Side-chain changes in a minibinder against a bacterial Rieske domain protein

The target was a bacterial Rieske domain-containing protein, represented by this sequence: MSTETSQTIRLASVKDIPEGEGREYRVGDLFVAIFRDQGEYYAIEDYCPHAGAPLNDGPVSQGAVTCMWHGWKFSLRDGSCMNIPRGFPVRTFPLKIEGEDIYVTLPTGDAPVNDMNQES

The starting design was a helical minibinder of 94 residues: SLEKFNKVIDVITEFIKVFGELQKKISDPDELVKAMKEFIKKHKAELKLVKSLSKEDRYDLMKQLKGVKNEYVSPENIGVFQEAMGAMFDMINQ

Computed backbone of the complex, before any changes:
């Protein structure tokens, strides 16, 4: 099963995302957050795997975002959980900037959901 | 179902409001978390309904609860609140 296809779409302007903040976007079934940290932009799934809470409004520091609900901390670069042993990661999405436009590459087929309920 | 969603939002709203009341009375963070764990035990069956919600319903649930959290949880107690919420979801996800 071949399967996963993707599309690259413009989600935002660089002006939409102040330093140290995130913004939420929904694309079909995907919850996407775009963050700006120390001049760099990152796209991750806006769905904390512990509770399903949005991550876009969590504190951002040193390349990571913290879930405001239960304190899991995720790398913006690779989505790994940094402060909970064996914590489930979040997906990251390729991002590029052309001029002032932020483009994000998102899956268009069946995409797995990273959360603690995947096995049930 | 809408019925399960409403039950879940009601019980977690009550959790947040109880935290908001107790944070004014209990200064020791460990004792505050312990009190919230008693709430979790008392309401375990209702809280477990979260596990039956879809991905979209869990996202919407948590998004709707943001206003309640911001209203009732004092900024200085965010860490303690996060610990209590973590205990709740650890129980739910078992």
């Amino acid at each position: 099963m071949s399967t996963e296809t993707s599309q690259t779409i413009r989600l935002a302007s660089v002006k939409d995302i102040p330093e140290g903040e995130g913004r939420e976007y929904r694309v079909g079934d995907l919850f996407v957050a775009i963050f700006r940290d120390q001049g760099e932009y990152y796209a991750i799934e806006d769905y904390c795997p512990h509770a399903g809470a949005p991550l876009n409004d969590g504190p951002v520091s040193q390349g990571a975002v913290t879930c405001m609900w239960h304190g899991w901390k995720f790398s913006l670069r690779d989505g790994s959980c940094m402060n909970i042993p064996r914590g489930f990661p979040v997906r990251t999405f390729p991002l590029k900037i052309e001029g002032e436009d932020i483009y994000v590459t998102l899956p268009t087929g069946d995409a797995p959901v990273n959360d603690m309920n995947q096995e049930s | 179902s809408l019925e399960k969603f409403n039950k879940v939002i009601d019980v977690i709203t009550e959790f947040i409001k109880v935290f908001g009341e107790l944070q004014k009375k209990i200064s020791d963070p460990d004792e505050l978390v312990k009190a919230m764990k008693e709430f979790i035990k008392k309401h375990k069956a209702e809280l477990k309904l979260v596990k039956s919600l879809s991905k979209e319903d869990r996202y919407d649930l948590m998004k709707q609860l943001k206003g309640v959290k911001n209203e009732y949880v004092s900024p200085e107690n965010i860490g303690v609140f996060q610990e209590a919420m973590g205990a709740m979801f650890d129980m739910i996800n078992q």

The site on the target combined a loop carrying M68, W69 and H70, a loop stretch from D46 to D57, and strand residues including E24, R26, F31 and E45. It offered aromatic and aliphatic surfaces alongside several acidic groups, and the binder met it mainly with helices 3 and 4. All structures and binding effects described here were computed, and none was observed experimentally. In each round, a script changed binder residues in the parent sequence, the best design up to that point, and the variant was compared with that parent.

Round 1 combined K69->L and Q82->L. Binder K69 had rested against target W69, while Q82 had hydrogen-bonded to the backbone of target M68 and touched M68, W69 and H70. The predicted effect was strongly negative, and the starting design was retained. The variant could not be placed reliably on the target. Leucine cannot form a side-chain hydrogen bond, which offered one possible explanation.

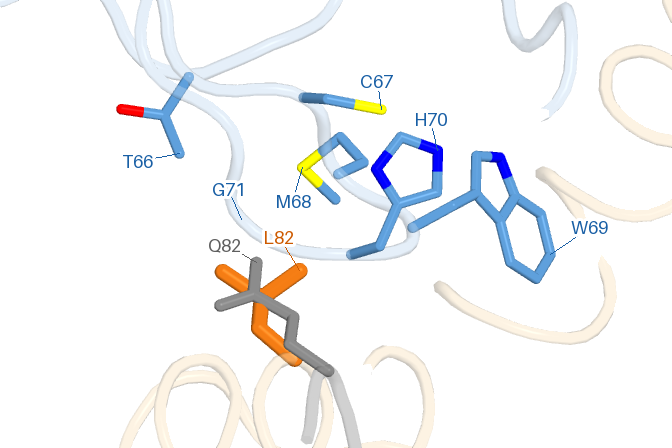
Q82->L is shown near target M68, W69 and H70, with the old side chain gray, the new one orange and target residues blue. These views use one predicted model apiece and draw its polar contacts as dashes; the discussion ignores those that don't recur across predictions.

Round 2 introduced I9->F, K44->E, K69->R and I78->L. Of the original residues, only K69 had made steady contact, with target W69. The predicted effect was positive, and all four changes entered the parent sequence. Binder R69 reached target M68 as well as W69, L78 also met M68, and binder F89 gained contact with target H70. Fuller coverage of the hydrophobic methionine plausibly helped, although no single change could be credited.

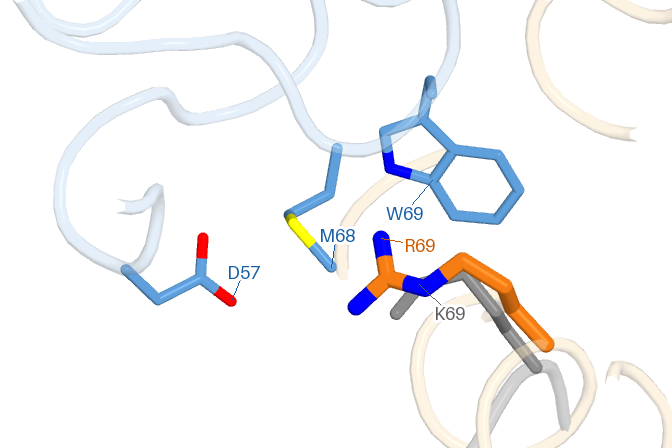
K69->R is shown with target D57, M68 and W69.

Round 3 paired I16->P with K55->L. In helix 1, I16 had touched target W69; in helix 3, K55 had formed a salt bridge with target E45 and lain against F31 and Y47. The pair had a large negative predicted effect and was discarded. No dependable binding arrangement emerged. Proline may have disrupted its helix, and leucine lacked the charge to pair with E45.

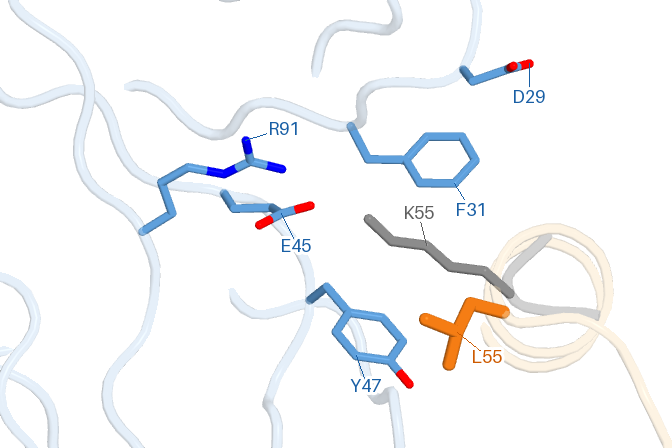
K55->L is shown with target F31, E45, Y47 and R91.

In round 4, E56->D accompanied Q82->L. Binder E56 had paired with target R26 and touched F31, and Q82 had bonded to the target M68 backbone. The predicted effect was markedly negative. The aspartate kept the salt bridge but left F31 and sat near the like-charged target D29. The leucine stayed against the target loop without the hydrogen bond, suggesting that packing alone was insufficient there.

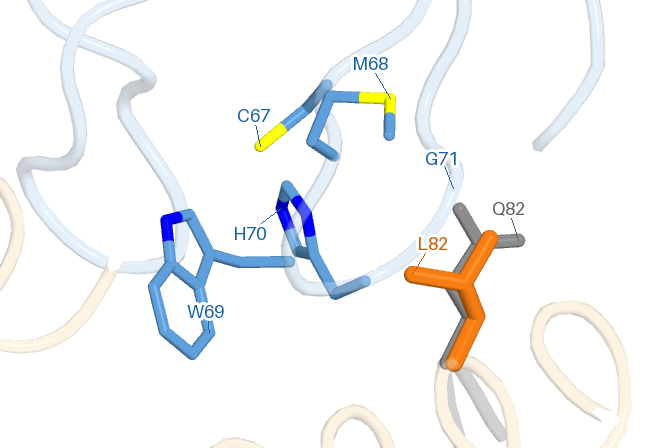
Q82->L appears beside target M68, W69, H70 and G71.

Round 5 tested K66->R and Q82->R, replacing the binder's salt-bridge partner for target D57 and its hydrogen-bond partner for target M68. A strongly negative predicted effect followed. Binder R66 paired with both target E24 and D57, and R82 preserved the backbone bond but lost contact with target H70 and G71. Glutamine's fit may therefore have mattered alongside its bonding, although a cost from R66 could not be excluded.

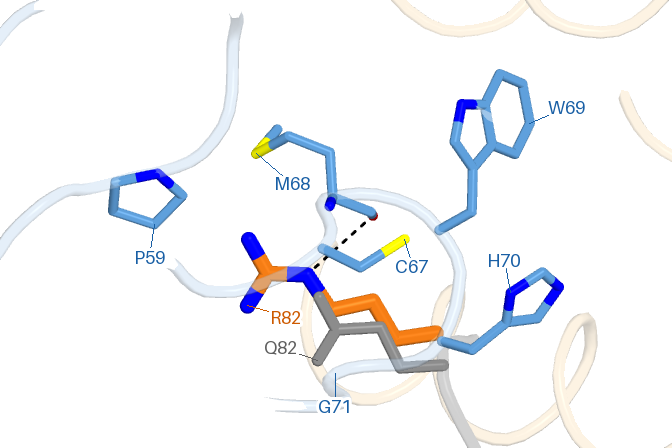
Q82->R is shown with target M68, W69, H70 and G71.

Round 6 comprised Y59->R, L65->R, F81->L and Q82->E. Binder Y59 had hydrogen-bonded to target E24 and D46 while lying against F31, Y47 and P54, and the other three had all touched target W69. The predicted effect was severely negative, with no reliable model of the complex. Placing charges and a smaller hydrophobic side chain around the tryptophan probably disturbed its enclosure, and losing the tyrosine ring may have added to the cost.

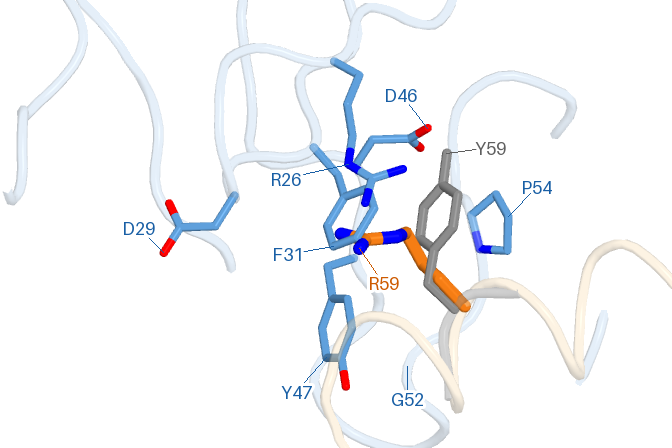
Y59->R is overlaid on the parent's pose near target F31, D46, Y47 and P54.

Round 7 brought together E56->N, Y59->N, Q82->N and F89->I. On the target, binder E56 had engaged R26, Y59 the patch around D46, Q82 the M68 backbone, and F89 residues H50, A51 and H70. Together they had a strongly negative predicted effect, and the binder's position became uncertain. Every replacement was smaller, so several parts of the interface may have lost their reach at once.

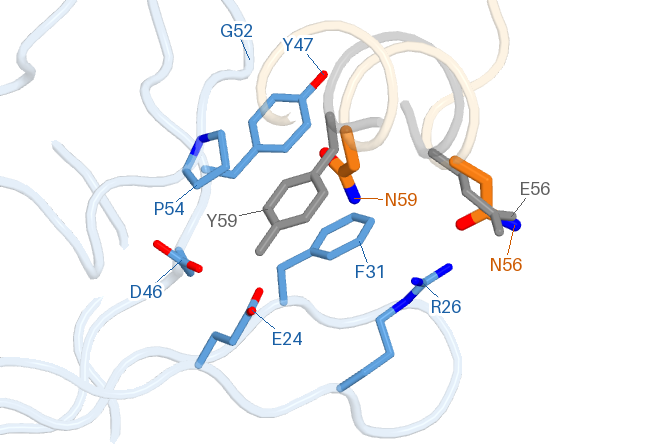
Y59->N and E56->N are overlaid on the parent's pose near target E24, R26, F31 and D46.

The changes in round 8 were N6->K, R58->K, L78->E and F89->M. Binder N6 had no steady partner, R58 had bonded to the backbone of target H50 and A51, L78 had touched target M68, and F89 had covered target H50, A51 and H70. The predicted effect was negative. Binder K58 turned to target D115 and N117, E78 left target M68, and M89 kept the phenylalanine's partners. The salt bridge to target E45 also disappeared, as did the bonds from binder D90 and N93 to target H50. The new interactions apparently did not compensate.

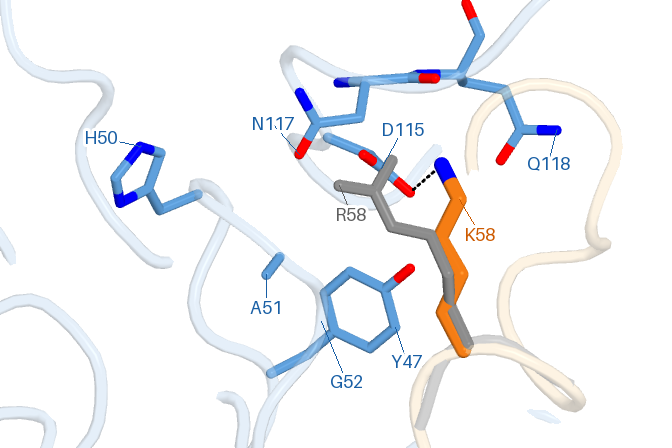
R58->K is shown with target H50, A51, D115 and N117.

Round 9 applied K55->R, E56->D, F89->M and D90->N. The first two positions had formed salt bridges with target E45 and R26, respectively, and the other two had met target H50, D90 through hydrogen bonding. The predicted effect was roughly neutral, and the parent sequence stayed. Both bridges and the packing at position 89 survived, while binder N90 and N93 no longer bonded to H50. Those bonds thus seemed dispensable here, and the tolerance of D56 pointed toward Q82->L as the larger problem in round 4.

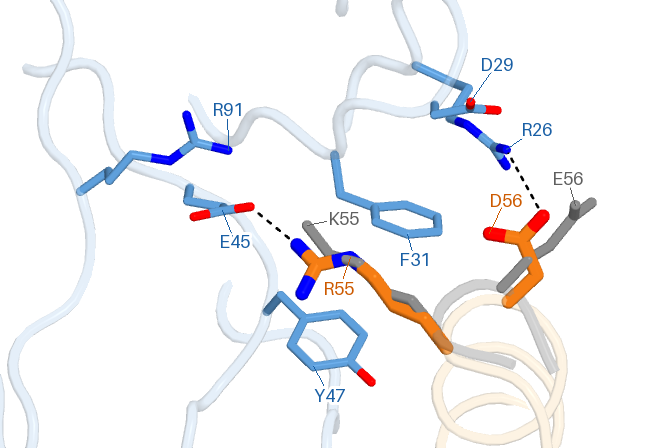
K55->R and E56->D are shown with target R26, F31, E45 and Y47.

Round 10 combined I16->A, L65->I, L78->Q and F89->I. Binder I16 and L65 had flanked target W69, L78 had met target M68, and F89 had lain against target H50, A51 and H70. The predicted effect was large and negative. Both new isoleucines kept their predecessors' partners, but A16 and Q78 made no steady contact. Thinner hydrophobic cover was a likely cause, perhaps compounded by placing beta-branched side chains in helices.

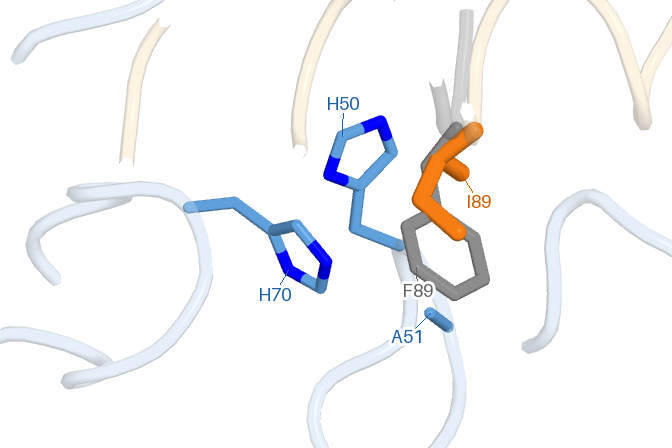
F89->I appears beside target H50, A51 and H70.

Round 11 made two changes in helix 3, R58->M and M62->T. The arginine had bonded to the backbone of target H50 and A51, and the methionine had touched target A53 and W69. Their predicted effect was sharply negative. Binder M58 only grazed target A51 and G52, whereas T62 still met A53 and W69. The missing backbone bonds were a plausible cause, though the shorter threonine may also have filled its space less well.

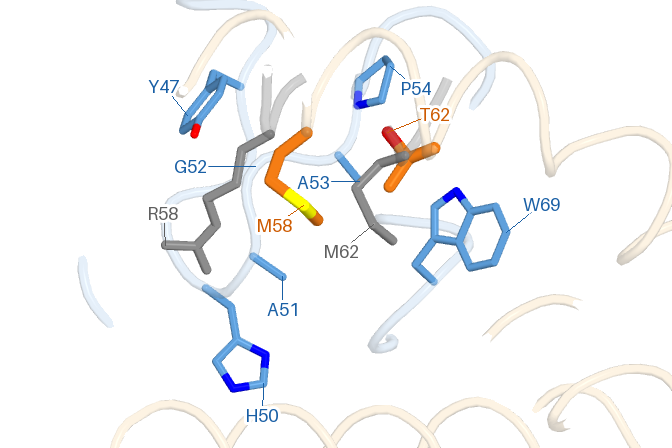
M62->T and R58->M are shown with target H50, A51, A53 and W69.

In round 12, K55->M and Q82->L replaced the side chains that had paired with target E45 and bonded to target M68. The predicted effect proved strongly negative. Binder M55 touched only target Y47, and L82 lay against target M68, W69 and G71. Each position had given up a specific polar interaction, and either loss could have contributed.

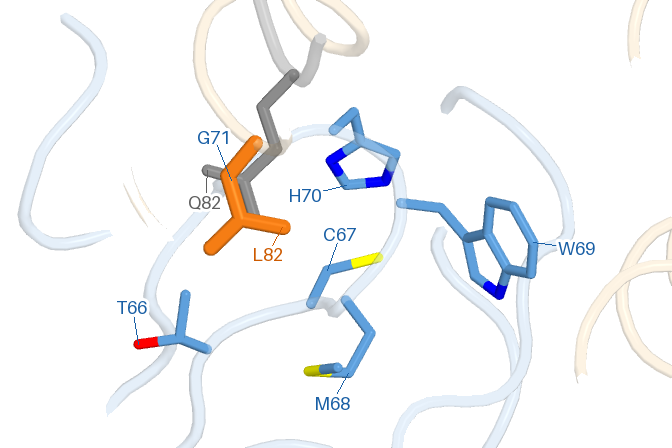
Q82->L is shown along target residues T66 to G71.

Round 13 introduced Y59->R, R69->F, V80->L and F89->I. Binder Y59 had bonded to target E24 and D46, R69 had covered target M68 and W69, F89 had met target H50, A51 and H70, and V80 had no steady partner. A large negative effect was predicted. Binder R59 formed salt bridges with both acids, and F69 and I89 kept the earlier partners, but binder L78 lost target M68. Charge pairing evidently did not rescue the combination, and the contacts did not identify the responsible change.

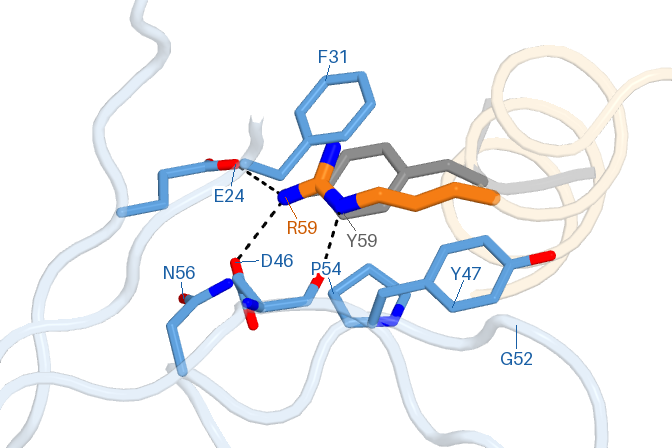
Y59->R is shown with target E24, F31, D46 and Y47.

Round 14 paired K55->R with L78->M, at positions that had bridged to target E45 and touched target M68. The predicted effect was essentially neutral, so neither was adopted. Both interactions persisted, consistent with the conserved charge and hydrophobicity. The bond from binder R58 to target A51 vanished, as it had in round 9, so its loss alone was unlikely to explain the poorer variants.

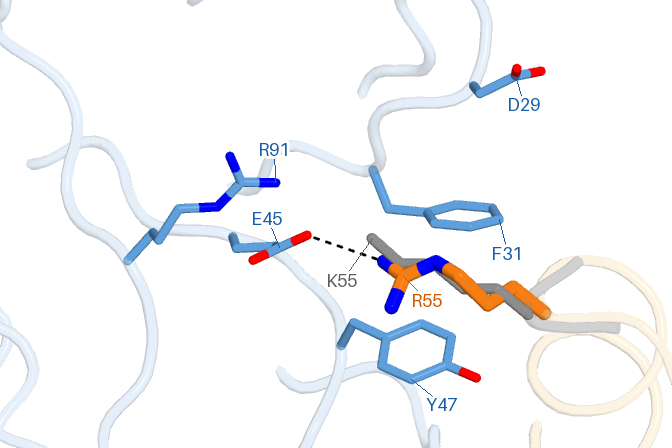
K55->R appears beside target F31, E45, Y47 and R91.

Round 15 tested V8->A in helix 1 and N70->E in helix 3, where neither original residue had steadily touched the target. The pair had a positive predicted effect and was carried into the parent sequence. The new residues made no steady contact either, leaving the gain unexplained by the interface. An influence on the binder's own packing or charge was possible.

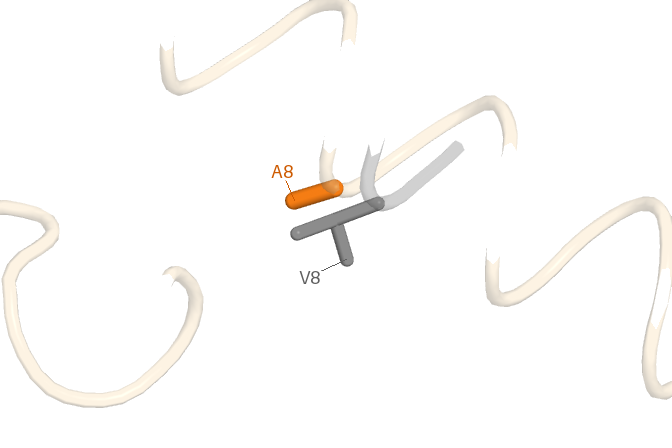
V8->A is shown with no target residue near enough to be drawn.

Round 16 comprised S54->A, K55->R, Y59->E and L78->V. Binder S54 had no steady partner, K55 had paired with target E45, Y59 had bonded to target E24 and D46, and L78 had touched target M68. The predicted effect was heavily negative, and no trustworthy placement was found. Because K55->R had been tolerated earlier, suspicion fell more on Y59->E, which removed the ring and would have put a negative charge beside two acids.

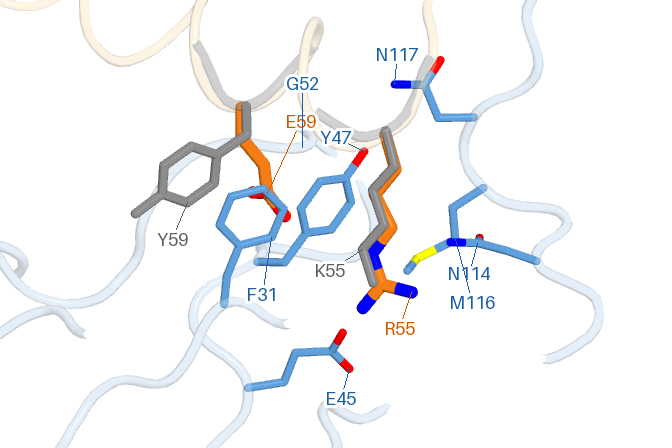
K55->R and Y59->E are overlaid on the parent's pose near target F31, E45 and Y47.

Round 17 altered the binder loop before helix 3 through L53->D and S54->G. Neither residue had made steady target contact. The predicted effect was strongly negative. The replacements also lacked steady partners, but nearby binder R58 lost its bond to the target H50 backbone. The changes may have loosened the loop that positioned helix 3.

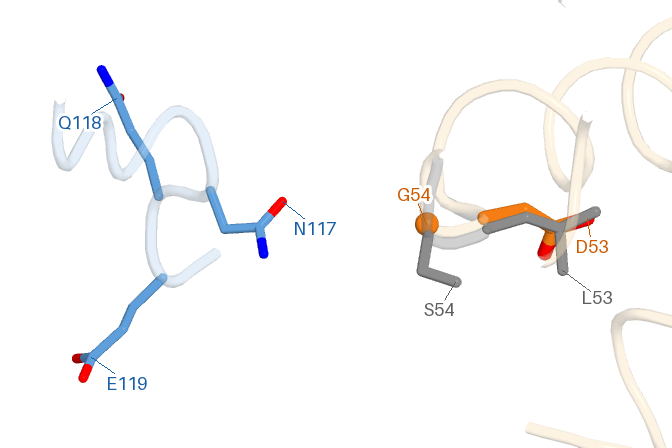
L53->D and S54->G are shown with target N117, Q118 and E119.

Round 18 combined S54->H, at a loop position without steady target contact, with Q82->L, at the position bonded to target M68. A markedly negative predicted effect left the parent sequence in place. Binder H54 found no steady partner, and L82 touched target M68 through G71 without the hydrogen bond. Losing that bond was again a likely cause, although binder E56 also came near the like-charged target D29.

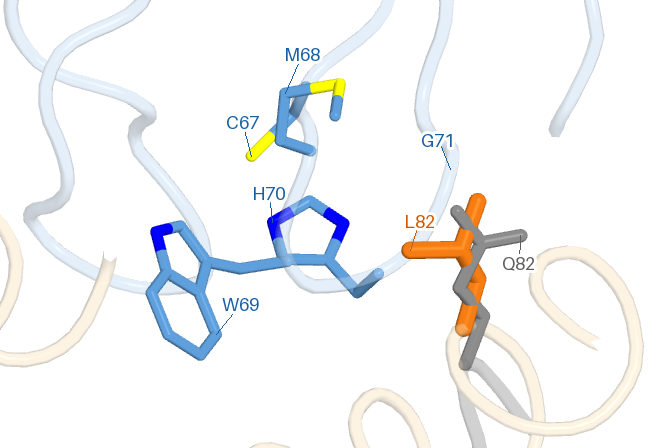
Q82->L is shown along target residues C67 to G71.

The best design overall came from round 15 and carried V8->A, I9->F, K44->E, K69->R, N70->E and I78->L. It was predicted to be far better than the starting design, and its interface was modelled with confidence.

Its sequence was: SLEKFNKAFDVITEFIKVFGELQKKISDPDELVKAMKEFIKKHEAELKLVKSLSKEDRYDLMKQLKGVREEYVSPENLGVFQEAMGAMFDMINQ

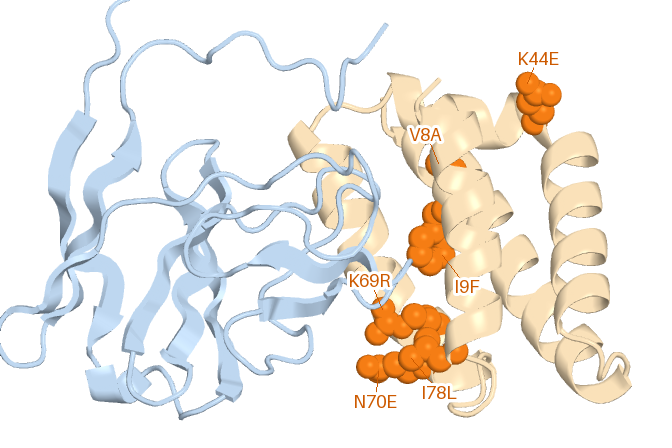
The whole final complex is shown with the target pale blue, the binder pale orange and the side chains that differ from the start as orange spheres.

Taken together, the predictions favored a largely hydrophobic enclosure for target W69, built from binder I16, M62, L65, F81 and M85 and bordered by R69, with leucine or methionine at position 78 against target M68. Beside it they favored glutamine at binder position 82, which both fitted the loop and bonded to its backbone. Every variant lacking that glutamine fared far worse, although it was never changed alone.

Across the rest of the site, the predictions favored tyrosine at binder position 59, joining ring packing to hydrogen bonds with target E24 and D46, and arginine at 58 for the backbone around target H50. They accepted lysine or arginine at 55 opposite target E45, either acidic residue at 56 opposite target R26, and phenylalanine or methionine at 89 against target H50, A51 and H70. These preferences were inferred from combined changes. On the same evidence, the predictions disfavored replacing binder Q82, Y59 or R58, removing the charge at 55, placing isoleucine at 89 or proline in helix 1, disturbing the loop at 53 and 54, and making the hydrophobic side chains around target M68 and W69 smaller or more polar.